The starting design is a 77-residue helical minibinder that lays its third and fourth helices against a bacterial DUF488 domain-containing protein.

Target sequence: MIRIKRVYEAPAPDDGPRFLVDRLWPRGLKKEELQLAGWLKEVAPSDALRHWFGHDSAKWEEFCQRYYAELETNSVAWQPLLDMARRQSITLLCSAHDKEHNNAVALRLFLESRIDDGH

Starting binder: DEFDEEFEEFLKMLLKYAKNRDIKDPEILEALEKFAEKSENSIRKFYFEELALAVKKGEPKQFKAVVEMFLQYLETQ

Co-folded model of the target and the binder:
């Protein structure tokens, strides 16, 4: 199970290992507050893609396509996360205000499609 | 912190080991399971359990990736 939380939501024991998947550190939070197993900057969208998207939900489908293309060329960054997610719950953390159209949601969809294909 | 330094050196040795050999080794598995059992920190326990599983299944790429993630985590503590 792949959970998504905003960095401002409280940690919970059933989160499993917690990974920050944003390129930028969230404002106003210390490392101790996030209880991270890791900060996976390399899985985050490129700066160019992030700036182009600009949190514009009208661009959501194209954002996912372009983000998936970036992920396809950098499997070293996300393969360990995929392998963990096949066996246990993990939590992806992001700072985005839009809970439905953000990079963590896109990453979860990407990973889930690969879990299902391993059928 | 003395415990942290001990298993950081252990992890670095495992990276060199995995580079040159099959990681499916009962002695390494036993050591990793022992570290997992002794860990009171849930994140350290998670990492040792993931390493032990990679050794048990003979997954050297996963093992190496998890060791590198664990070392990065330890450096920030």
């Amino acid at each position: 199970m792949i959970r998504i939380k905003r960095v401002y939501e409280a940690p919970a024991p059933d989160d499993g290992p917690r990974f920050l998947v944003d390129r930028l550190w969230p404002r106003g939070l210390k490392k101790e507050e996030l209880q991270l197993a890791g900060w996976l900057k390399e899985v985050a969208p490129s700066d160019a893609l992030r700036h182009w998207f600009g949190h514009d939900s009208a661009k959501w489908e194209e954002f996912c396509q372009r983000y998936y293309a970036e992920l396809e060329t950098n499997s070293v960054a996300w393969q360990p996360l995929l392998d963990m997610a096949r066996r246990q719950s993990i939590t992806l953390l992001c700072s985005a205000h839009d809970k439905e159209h953000n990079n963590a949601v896109a990453l979860r969809l990407f990973l889930e499609s690969r879990i299902d294909d391993g059928h | 912190d003395e415990f942290d330094e001990e298993f950081e050196e252990f992890l670095k040795m495992l990276l060199k080991y995995a580079k040159n050999r099959d990681i499916k080794d009962p002695e390494i598995l036993e050591a990793l399971e022992k570290f997992a059992e002794k860990s009171e920190n849930s994140i350290r326990k998670f990492y040792f359990e993931e390493l032990a599983l990679a050794v048990k299944k003979g997954e050297p790429k996963q093992f190496k990736a998890v060791v590198e993630m664990f070392l990065q985590y330890l450096e920030t503590q």

On binder helix 3, F46 nestles among target P17, F19, M84 and Q88, E50 forms a salt bridge with target R87, and Y47 hydrogen-bonds to the backbone of target A37. Helix 4 sets M69 against target F19, P80 and M84. Every structure and change in binding described here is computed rather than measured.

Mutations are always in the binder, and each design is built from and compared with the baseline, the best design so far.

## Design 1: L53I/Q62L/T76L

With L53I/Q62L/T76L, predicted binding to the target rises. I53 still leans on target R87, and L62 meets target P80 and D83 as the glutamine did, but with a greasier side chain that may suit the proline ring. Position 76 goes from grazing target K31 to making a backbone hydrogen bond with it, and binder Q72 gains a hydrogen bond to the backbone of target W39. No single mutation can take the credit, and all three enter the baseline.

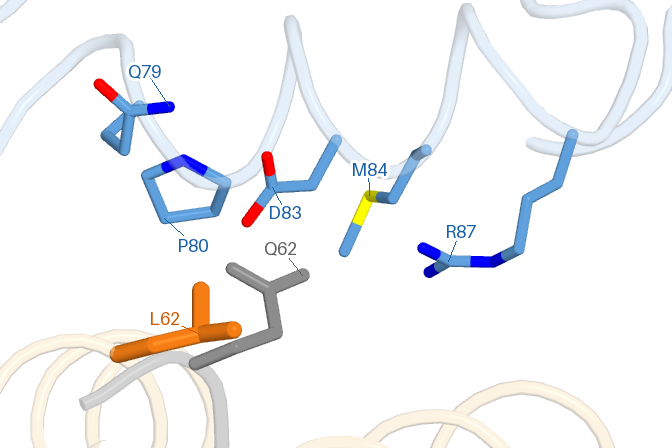
Q62L beside target Q79, P80 and D83, with the old side chain in gray, the new one in orange and target residues in blue. Here and below, any dashes link polar atoms that lie close in one sampled model; the text counts only contacts that most of the models share.

## Design 2: F46A/Q72L/Y73F

F46A/Q72L/Y73F is expected to weaken the complex greatly. A46 reaches only target M84, abandoning P17, F19 and Q88. L72 touches target W39 without the hydrogen bond, F73 stays on target A37, and the pose shifts. Lost bulk at 46 is a plausible cause, though it is not tested alone. The baseline stands.

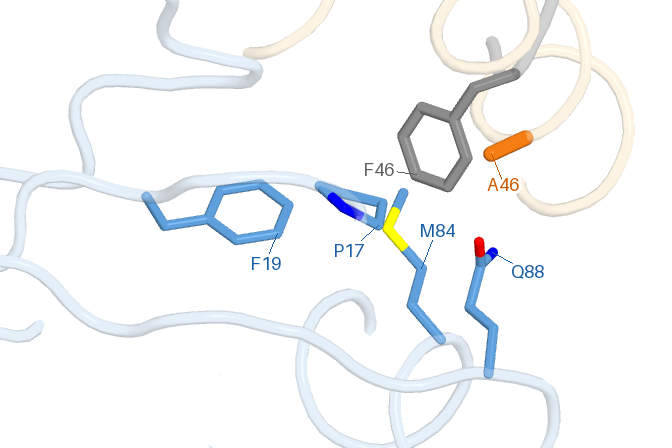
F46A among target P17, F19, M84 and Q88.

## Design 3: L76A

L76A leaves the binder's modelled hold looser than the baseline's. The backbone hydrogen bond to target K31 fades to a glancing contact, and binder M69 loses target M84. Alanine has the same backbone, so the leucine side chain may help position this end of the helix. L76 stays.

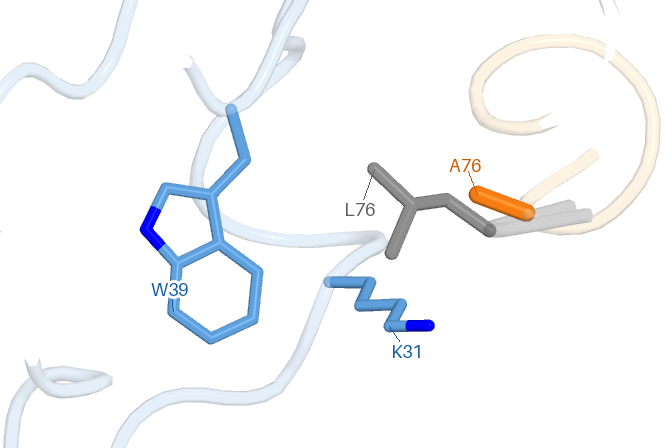
L76A near target K31 and W39.

## Design 4: A65P

With A65P, binding holds steady, according to the model. Proline settles against target V76 and P80, which alanine only brushes, but binder L62 loses target P80 and binder M69 loses target M84. The gains and losses may cancel, and the mutation is not kept.

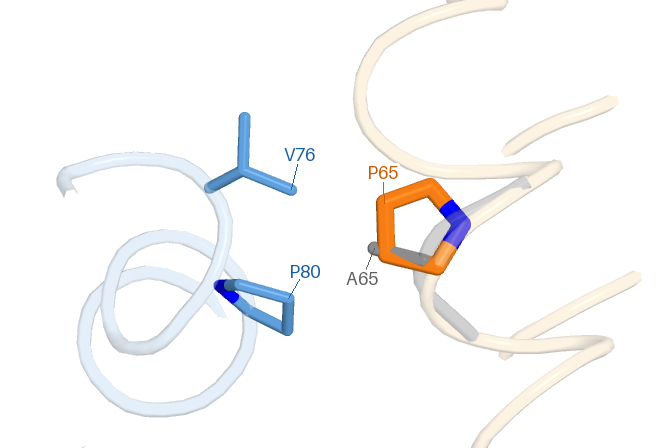
A65P beside target V76 and P80.

## Design 5: E50I

E50I is predicted to make the complex much weaker. Isoleucine preserves the contact with target M84 but gives up the salt bridge to R87 and the hydrogen bond to Q88. No other contacts change, which suggests that these polar interactions matter a great deal. E50 stays.

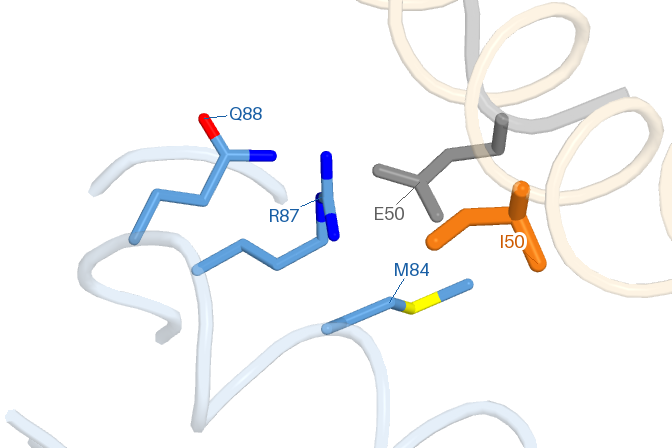
E50I with target M84, R87 and Q88.

## Design 6: K57H

K57H leaves the predicted hold as it was. Histidine removes a positive charge near target R87 and finds no lasting contact of its own. The pose also shifts, moving binder F46 from target P17, F19 and Q88 to P80 and D83. Relieving the repulsion brings no apparent net benefit, so the baseline keeps K57.

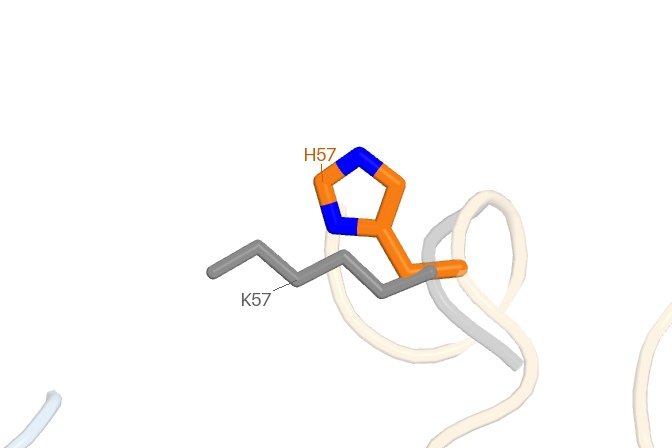
K57H, with the old binder laid onto the new pose and no target residue close enough to draw.

## Design 7: E50L

With E50L, computed binding drops. Leucine lies against target D83 and M84 but, like isoleucine, cannot make the polar links to R87 and Q88. Binder E49 picks up a salt bridge with target R87, perhaps explaining why the loss is smaller than with E50I. The baseline is unchanged.

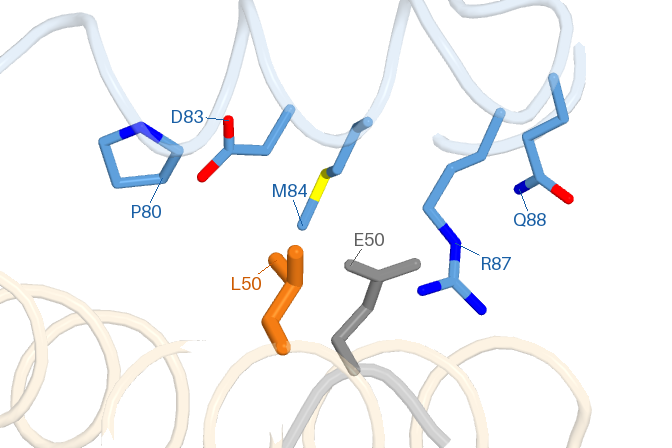
E50L among target D83, M84, R87 and Q88.

## Design 8: Q72E/L76H

Q72E/L76H is expected to weaken the complex. H76 retains the backbone hydrogen bond to target K31, while E72 loses the one to the backbone of target W39. Glutamate lacks glutamine's amide donor, which could account for that, though removing the leucine may also cost something. Neither mutation is kept.

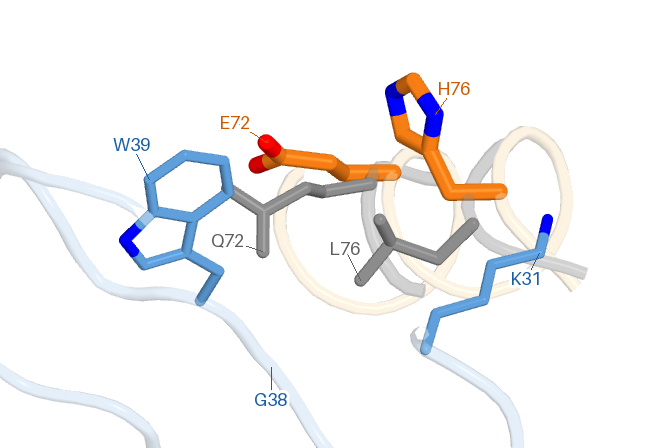
Q72E and L76H near target K31, G38 and W39.

## Design 9: F46N/M69Y/Q72I

F46N/M69Y/Q72I leaves the modelled hold far looser. The binder cannot be placed reliably, so its new contacts are unknown. In the baseline, F46 and M69 both cover target F19 and M84, and Q72 bonds to the backbone of target W39. A small polar residue at 46, a bulky ring at 69 and a missing amide at 72 could each disturb that arrangement. All three are dropped.

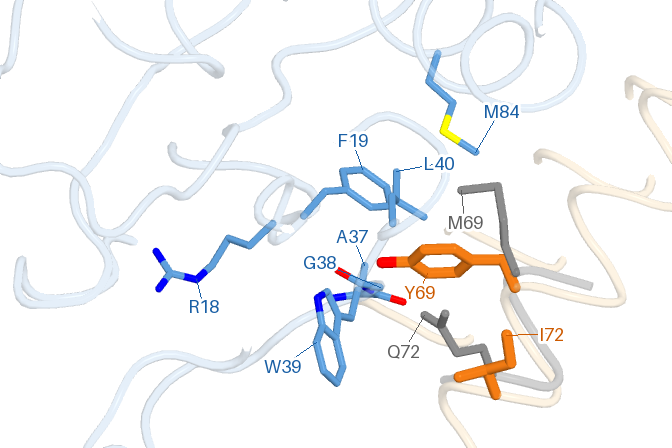
M69Y and Q72I, laid onto the earlier design's pose, near target F19, W39, L40 and M84.

## Design 10: F46Y/E50H

With F46Y/E50H, predicted binding falls sharply. Y46 keeps target P17 and Q88 but loses F19 and M84, possibly because its hydroxyl fits poorly on a nonpolar patch. H50 rests on target D83 and M84 without glutamate's links to R87 and Q88, echoing the other replacements there. The baseline stands.

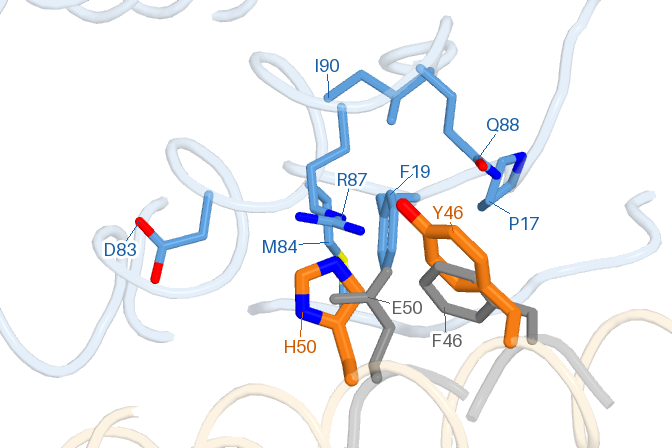
F46Y and E50H with target P17, F19, D83, M84, R87 and Q88.

## Design 11: Y47V/E50H/E75Y

Y47V/E50H/E75Y is expected to weaken the complex severely. No trustworthy pose emerges, leaving only the old contacts as a guide: Y47 bonds to the backbone of target A37, E50 pairs with target R87, and E75 skims target K31. Losing the polar anchors at 47 and 50 is a likely explanation. None of these mutations carries forward.

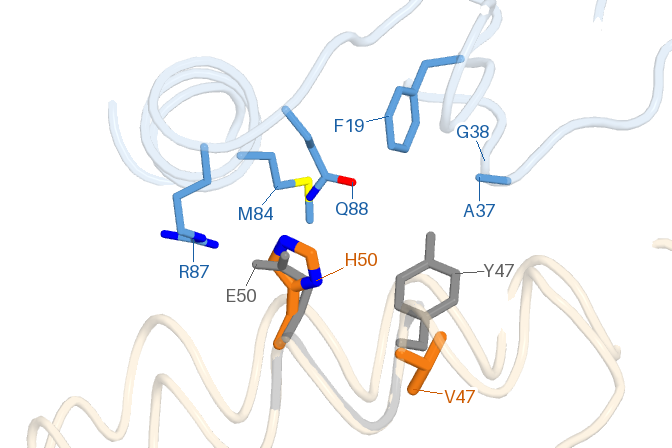
Y47V and E50H, laid onto the earlier design's pose, near target A37, M84, R87 and Q88.

## Design 12: F7I/F46M

F7I/F46M leaves the predicted hold tighter than the baseline's. Position 7, on helix 1, has no stable target contact before or after. M46 keeps target P17, M84 and Q88 while letting go of F19. Nearby, binder I43 gains target P17 and binder Y47 gains target M84, although binder E50 loses its hydrogen bond to target Q88. Flexible methionine may let its neighbours settle better, but an indirect effect of I7 cannot be excluded. Both join the baseline.

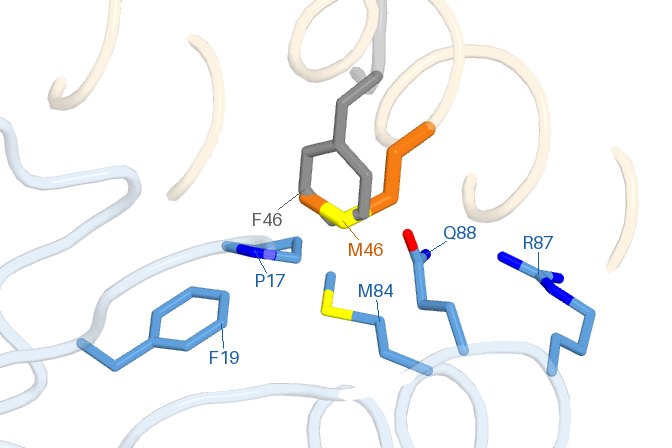
F46M among target P17, F19, M84 and Q88.

## Design 13: K12R

With K12R, modelled binding stays about level. The swap preserves the charge at a helix 1 position where neither residue steadily engages the target. K12 remains.

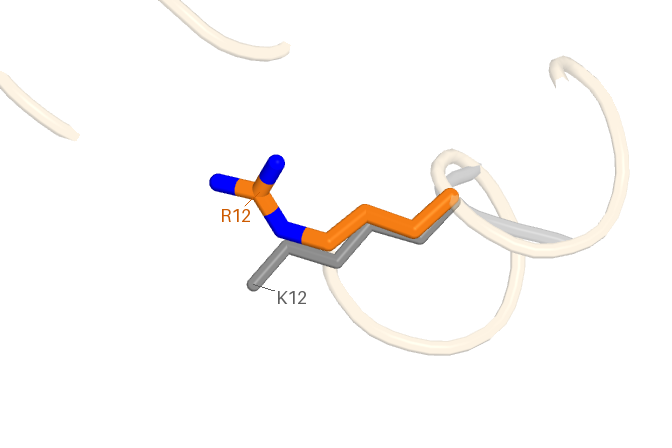
K12R, with no target residue near enough to show.

## Design 14: I43M

I43M is predicted to weaken the complex. Isoleucine spans target P17 and A37, whereas methionine reaches only P17. Binder M46 also loses target Q88, and binder Y47 loses target M84. The branched side chain seems to seat this stretch of helix better, and I43 stays.

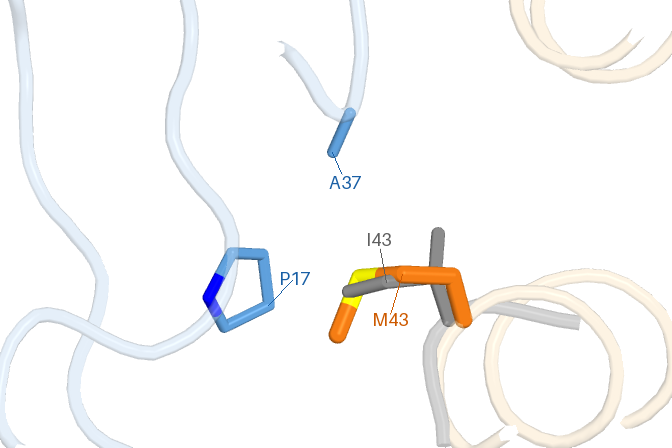
I43M beside target P17 and A37.

## Design 15: A54K

A54K leaves the computed hold tighter. Alanine makes no lasting target contact, but lysine is long enough to form a salt bridge with target D83. That pairing apparently outweighs having the positive charge of target R87 nearby. Binder L62 also gains target V76, and binder M69 gains target M84. K54 enters the baseline.

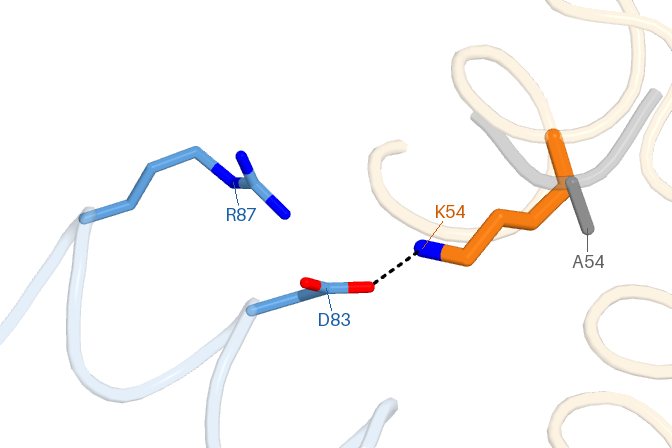
A54K with target D83 and R87.

## Design 16: D25N

With D25N, predicted binding holds steady. Neither residue at this loop position keeps contact with the target. Elsewhere, binder E49 pairs with target R87 and binder K54 no longer sits close to that arginine, but these changes do not show up in the outcome. The baseline keeps D25.

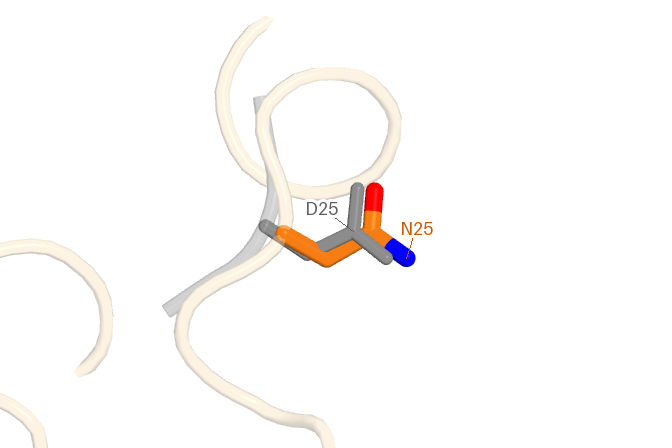
D25N, with no target residue within drawing range.

## The best design

Design 15 is the best overall. It carries F7I/F46M/L53I/A54K/Q62L/T76L, has a confidently modelled interface, and is predicted to bind far better than the starting design.

Final binder: DEFDEEIEEFLKMLLKYAKNRDIKDPEILEALEKFAEKSENSIRKMYFEELAIKVKKGEPKLFKAVVEMFLQYLELQ

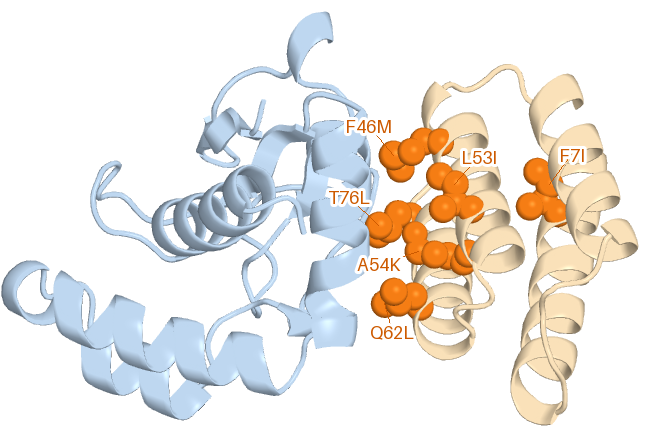
The whole final complex, with the target in pale blue, the binder in pale orange and side chains that differ from the start as orange spheres.

## What this target wants

The predictions favor nonpolar side chains over target P17, P80 and M84. On the binder, that means branched I43, a sizeable hydrophobic residue such as methionine at 46, and L62 and M69 on helix 4. They also favor matched charges beside that surface, with binder E50 facing target R87 and binder K54 facing target D83, both supported by single mutations.

Hydrogen bonds complete the modelled interface, from binder Y47 and Q72 to the target backbone at A37 and W39. At the end of helix 4, binder L76 lies against target L36 and G38 in the final design.

The clearest things to avoid are replacing binder E50 with an uncharged residue, trimming L76 to alanine and swapping I43 for methionine. Small or polar residues at 46, tyrosine at 69, and the loss of Y47 or Q72 also accompany weaker predicted binding, though they are only tested alongside other mutations.